# Tuning a minibinder against a Spy/CpxP family chaperone

The target, a Spy/CpxP family protein refolding chaperone from Comamonadaceae: MNKLHKHLLAASLVAGLGLSAAFAQSPPAGGRHDPARHEQRIAKMQERHAQKLADLKAKLQIHAAQETAWNAWVAAMQPRARGQRPDLAAMTTPQRIDFMRARRAERAAAMDQRAEVTKSFYGVLSAAQQKVFDAETLRMGKGHRGHRGHHG

The starting minibinder, 94 residues long: GPFYILFLDFFFNDAIFEFLDENEDVDDEDIDEAIDDLYEAADDMKDDLLDVYEEEQADGEPSEAARRRFRRSFRSFLRRAVDLVRRVRRKKND

Predicted structure:
Amino acid sequence: MNKLHKHLLAASLVAGLGLSAAFAQSPPAGGRHDPARHEQRIAKMQERHAQKLADLKAKLQIHAAQETAWNAWVAAMQPRARGQRPDLAAMTTPQRIDFMRARRAERAAAMDQRAEVTKSFYGVLSAAQQKVFDAETLRMGKGHRGHRGHHG
Amino acid sequence: GPFYILFLDFFFNDAIFEFLDENEDVDDEDIDEAIDDLYEAADDMKDDLLDVYEEEQADGEPSEAARRRFRRSFRSFLRRAVDLVRRVRRKKND
């Protein structure tokens, strides 16, 4: 394993863990809220996600015979809500530990499911489509550089 | 090769969705802007990470410029995440 690969893996793990830790420390919300604003935020996030998937679908040139597999993969890739959090302040330390372990197990199971559905979807792609999928998921295509105009 | 760009996107979307669900009562326009800024910073970081990876594959080692760009965009992404959390906390205290 070369030095750069280790740095990239470590940076990716730190980014993922850092983001989760920052969000997990937010206090639970209480009181009344505007459901329309919440729905608008969820819809905007779903629109961003759908746009990225639509771009990938176009680049893969998904055939009619592959549509069922595509739709199943898209369903597995949807962001997952966890909903209500328990009142952590009302828990003992052992109860908090058990809750955190259960949440970690749920996330791991969801990632395992996404991995398996992704492998099944990959299996219905042609060799040419697999090459495109690999490039797009690992950024081997050139199209991503064209979206960097905001930096210059 | 590894799936960490795909994994990062899905992990990031799960984290954001979970955050929005936990804070659905915060309806300030500044929060919407912070979310947009965070997504943009994530896309920039992802692009820079992919540049580093592509240079490693082509040349065996990325340039120092590509490594530096990634470090900057990674730090900007983390700063945006912390900023979002801080803004939500401020609004809850109001």

The site combined nonpolar target residues, such as L19, I42, M45 and L138, with basic ones, such as R41, R48 and R139. The binder's three helices and the loop after helix 1 all reached it. Every structure and outcome here was computed, and none was measured. Each round was compared with the baseline, the best design up to that point.

## Round 1: Y39K

Y39K was predicted to destabilize the complex. In helix 2, Y39 had rested against target R48, and the mutant could not be placed reliably. An aromatic ring suits arginine's flat guanidinium group, whereas lysine probably brought repulsion. The starting design remained the baseline.

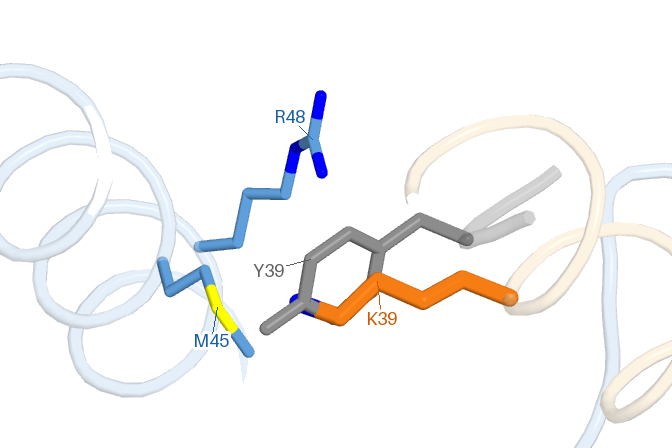
Y39K near target M45 and R48, with the old side chain gray, the new one orange and target residues blue. Each close-up shows one of several predicted models, with close polar atoms joined by dashes; some don't hold up in repeat predictions, and the text doesn't count them.

## Round 2: E24F + E56Q

E24F + E56Q gave a predicted loss and was dropped. Loop residue E24 had lain against target H33 and H38, hydrogen bonding to the latter, while E56 in helix 2 only grazed target N2 and L4. The mutant's placement was uncertain. Phenylalanine cannot keep that hydrogen bond, a plausible cause, though either mutation could have been responsible.

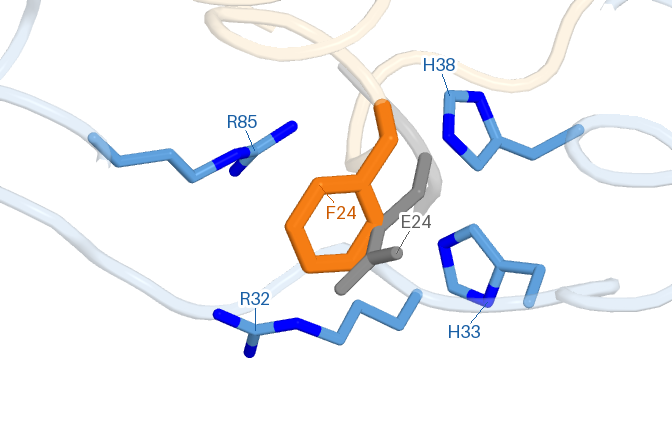
E24F with target R32, H33, H38 and R85.

## Round 3: L84F

L84F left predicted stability about the same. Neither side chain at this helix 3 position held a lasting contact with the target, so the ring apparently added little. Elsewhere, binder L20 gained packing on target M45, while binder E24 lost its hydrogen bond to target H38. Leucine stayed.

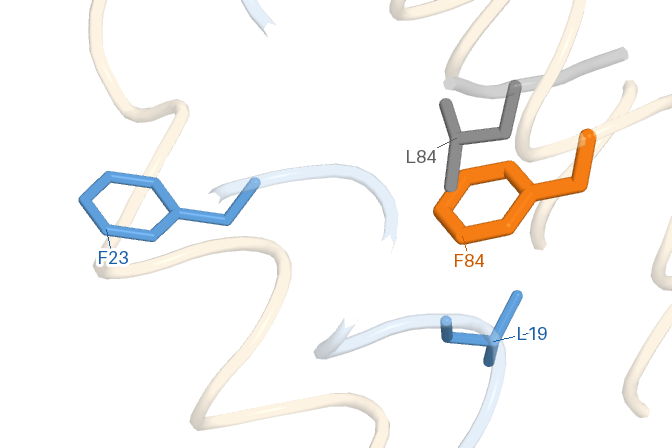
L84F with target L19 and F23.

## Round 4: E24I + D44R

The pair E24I + D44R was predicted to destabilize the complex and was discarded. No dependable binding arrangement emerged. Isoleucine removed the loop's means of hydrogen bonding to target H38. D44, in helix 2, had no persistent target contact, but reversing its charge may also have hurt against so basic a partner.

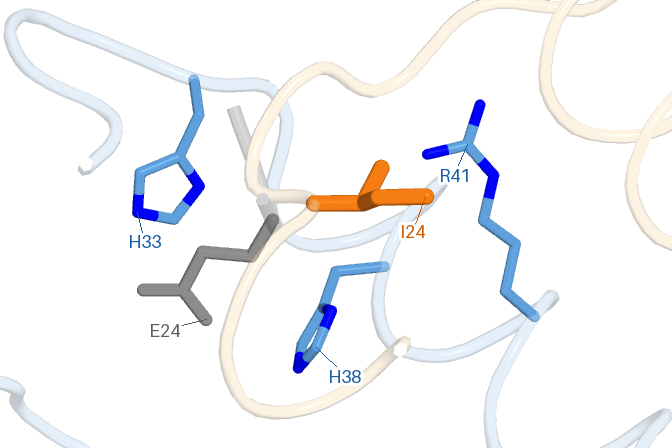
E24I, laid onto the earlier design's pose, with target H33, H38 and R41.

## Round 5: I5T + E54N

A predicted loss followed I5T + E54N, so the baseline stood. I5 in helix 1 had only brushed target T137, whereas E54 in helix 2 formed a salt bridge with target R139. Shorter, neutral asparagine cannot replace that charge pair. This may explain the loss, but the mutant's position was unresolved and I5T could have contributed.

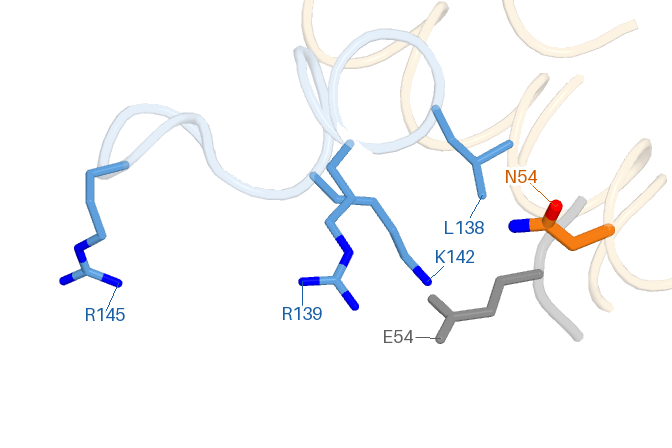
E54N with target L138, R139, K142 and R145.

## Round 6: E22S

E22S made no clear predicted difference and was not kept. In helix 1, E22 had formed a salt bridge with target R85. Serine still touched R85, hydrogen bonded to it through the binder backbone and also met target F23. These contacts may have offset the missing charge.

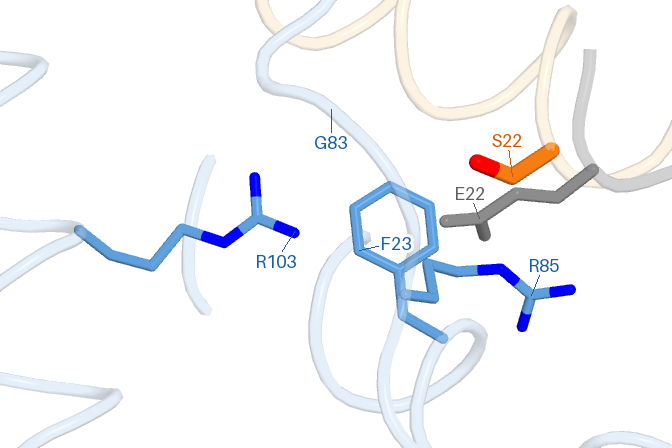
E22S with target F23, G83, R85 and R103.

## Round 7: L50A

L50A was predicted to stabilize the complex and gave a new baseline. Alanine at this helix 2 position packed against target L138 and R139, as leucine had. Binder D43 also gained contact with target G141, and binder E54 with target L138. The smaller side chain may have let the helix settle closer.

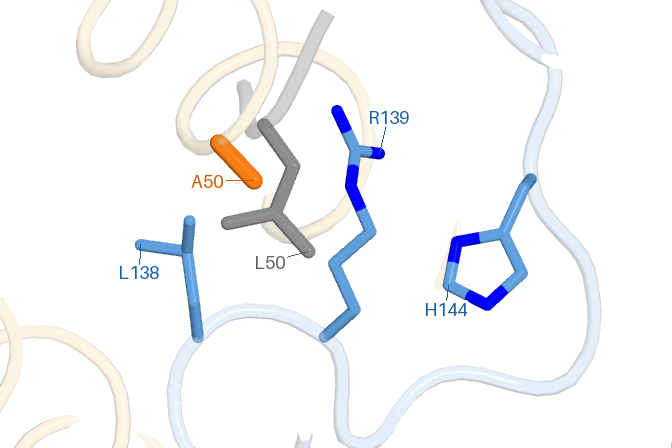
L50A with target L138, R139 and H144.

## Round 8: E18D + E40D

E18D + E40D brought a predicted gain, and both were carried forward. E18 in helix 1 had formed salt bridges with target R85, R103 and R107. The shorter aspartate turned to target R82, pairing with its charge and hydrogen bonding to its backbone. Position 40 in helix 2 had no regular target contact in either form. A better fit at R82 is a reasonable inference, although neither mutation was tried alone.

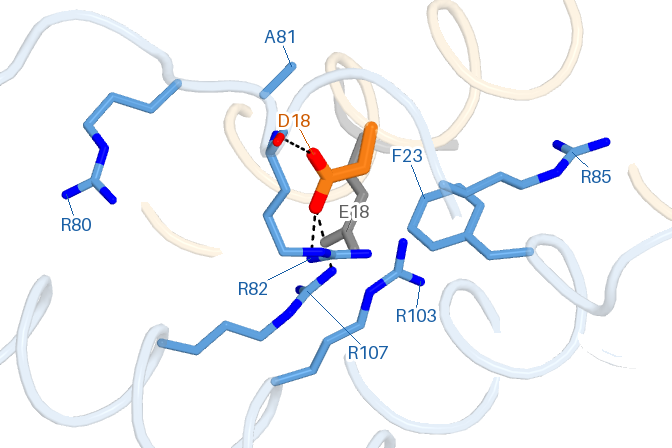
E18D with target residues including R82, R85, R103 and R107.

## Round 9: D9Y + F10L

D9Y + F10L was predicted to stabilize the complex and joined the baseline. In helix 1, D9 had touched target M140 and formed a salt bridge with target K52. Tyrosine packed against both and against target H49, to which it also hydrogen bonded. Next door, F10 had contacted target H49 and M77, while leucine met target M77, M111 and R114. The pair seemed to share out the surface, with tyrosine taking over H49, so the credit cannot be divided.

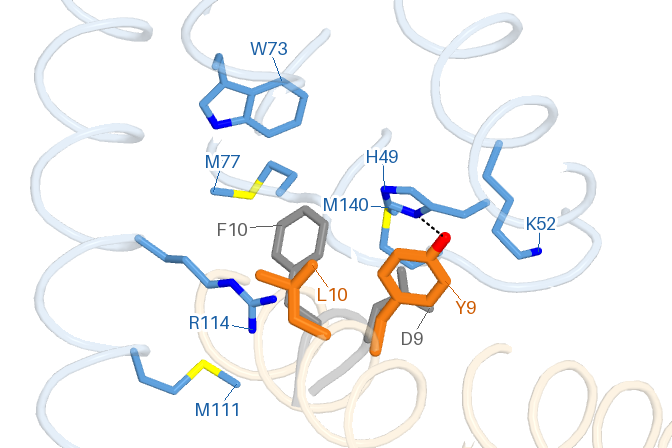
D9Y + F10L with target residues including H49, K52, M77, M111, R114 and M140.

## Round 10: D21E + E61S

With D21E + E61S came a predicted gain, and both entered the baseline. D21 in helix 1 had skimmed target H38 and A81, and the longer glutamate added only a faint touch on target I42. Loop position 61 made no sustained target contact before or after. Binder F11 and I16 gained packing on target A15 and L19, respectively, but the mutated residues' own contacts did not explain the result.

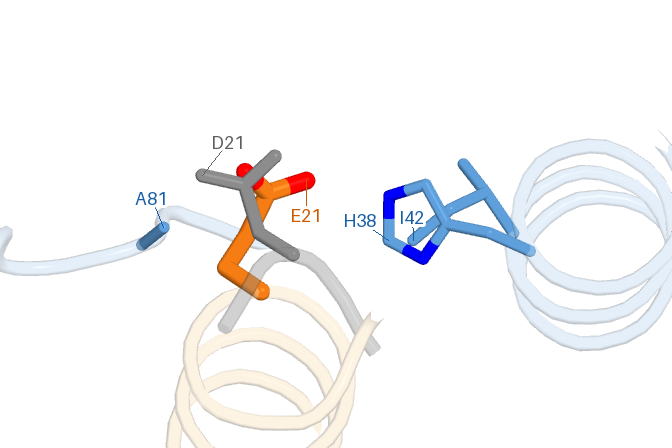
D21E with target H38, I42 and A81.

## Round 11: D48L + Y53K

D48L + Y53K was predicted to destabilize the complex severely and was set aside. In helix 2, Y53 had leaned on target L138, while D48 had no consistent target contact. The mutant found no convincing placement. Losing aromatic packing may have mattered, as may making the binder less negative.

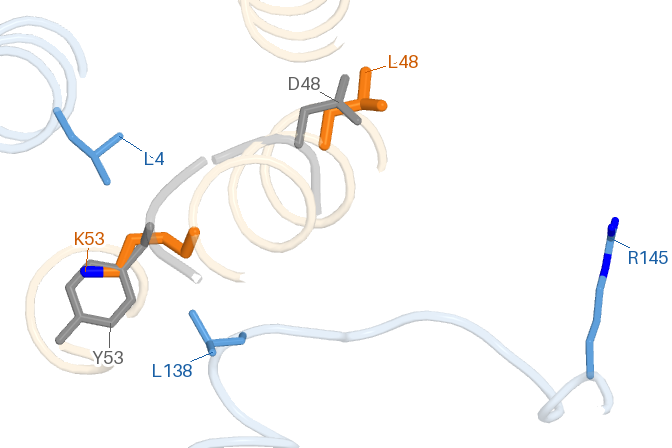
D48L + Y53K with target L4, L138 and R145.

## Round 12: P2G + V85Q

Predicted stability was essentially unchanged by P2G + V85Q. Glycine in the N-terminal loop made glancing contact with target D134, T137 and L138, where proline had made nothing lasting. In helix 3, glutamine kept valine's packing on target A22 and added target F23. Binder I16 lost contact with target L19, perhaps cancelling any benefit. Neither mutation was kept.

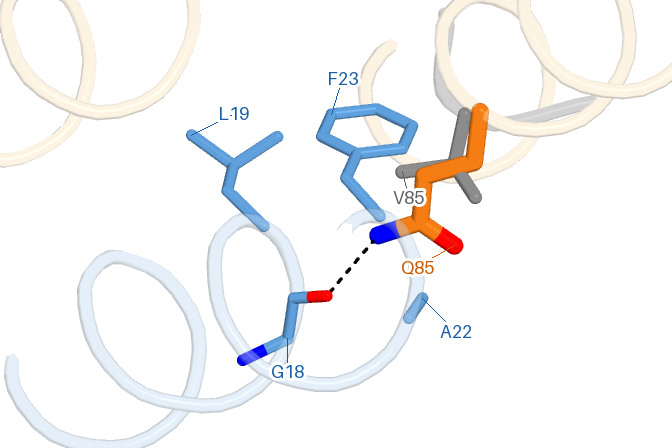
V85Q with target G18, L19, A22 and F23.

## Round 13: Y4L

Y4L was predicted to be roughly neutral. In the baseline, loop residue Y4 had no firm target contact. Leucine packed against target L8, a natural nonpolar match, but binder E54 lost its packing on target L138. The exchange apparently balanced out, and tyrosine remained.

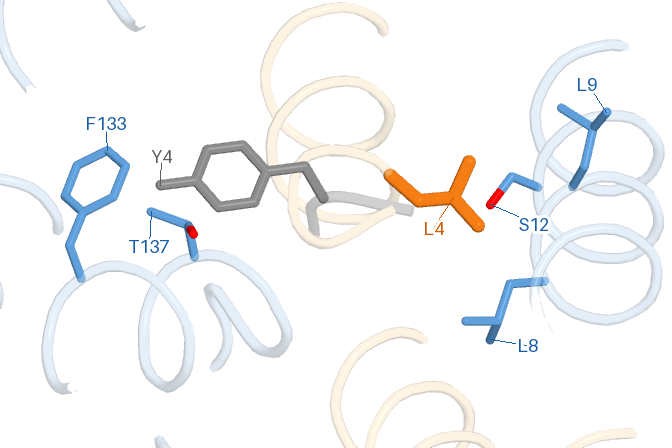
Y4L with target L8, L9, S12, F133 and T137.

## Round 14: E24L + E54Q

E24L + E54Q produced a large predicted loss and was not adopted. The mutant could not be positioned with confidence. Leucine could not supply the loop's hydrogen bond to target H38, and glutamine lacked the charge for helix 2's salt bridge with target R139. This echoed earlier losses involving these positions, though neither had been changed alone.

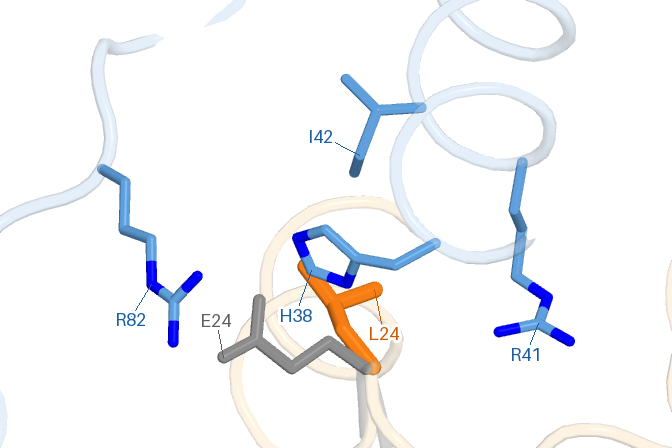
E24L with target H38, R41, I42 and R82.

## Round 15: F7E

F7E yielded neither a clear predicted gain nor a loss. F7 in helix 1 had packed against target M111, R114 and A115, whereas glutamate only grazed M111. New packing elsewhere, including binder F74 on target A15, may have compensated, though other contacts disappeared too. Phenylalanine was retained.

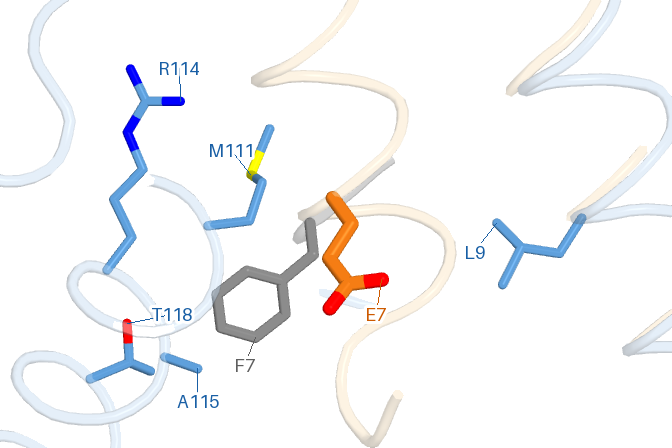
F7E with target L9, M111, R114, A115 and T118.

## The final design

The best design came from round 10 and carried D9Y + F10L + E18D + D21E + E40D + L50A + E61S. It showed a large predicted gain over the start, with a confidently modelled interface.

Its sequence: GPFYILFLYLFFNDAIFDFLEENEDVDDEDIDEAIDDLYDAADDMKDDLADVYEEEQADGSPSEAARRRFRRSFRSFLRRAVDLVRRVRRKKND

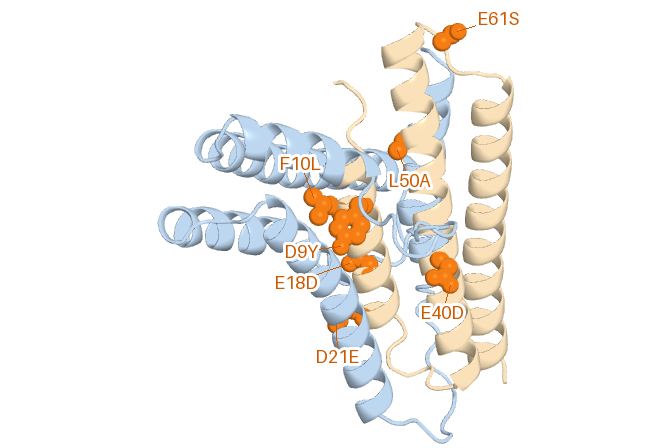
The final complex, with the target pale blue, the binder pale orange and side chains that differ from the start as orange spheres.

## What this target wants from a binder

The predictions favor a largely nonpolar face on helix 1. Binder Y9 offered a ring and a hydrogen bond to target H49, with L10 beside it against target M77. Binder F11, I16, F17 and L20, never varied, covered a surface including target A15, L19, I42 and M45.

Around that face, the predictions favor acidic side chains. Binder D14, D32, D36, D43 and E54 paired with target R114, R41, R48, K52 and R139, respectively, while D18 hydrogen bonded to the backbone of target R82 and E24 to target H38. Helix 2 appeared to suit an aromatic residue at 39 and a small one at 50, and possibly an aromatic at 53.

The predictions argue against lysine at 39. Less certainly, because these came in pairs, they discourage nonpolar residues at 24, neutral amides at 54, arginine at 44, and leucine at 48 with lysine at 53. Binder positions 4, 7, 22 and 84 tolerated the mutations tried, and extra contacts did not always bring a predicted gain.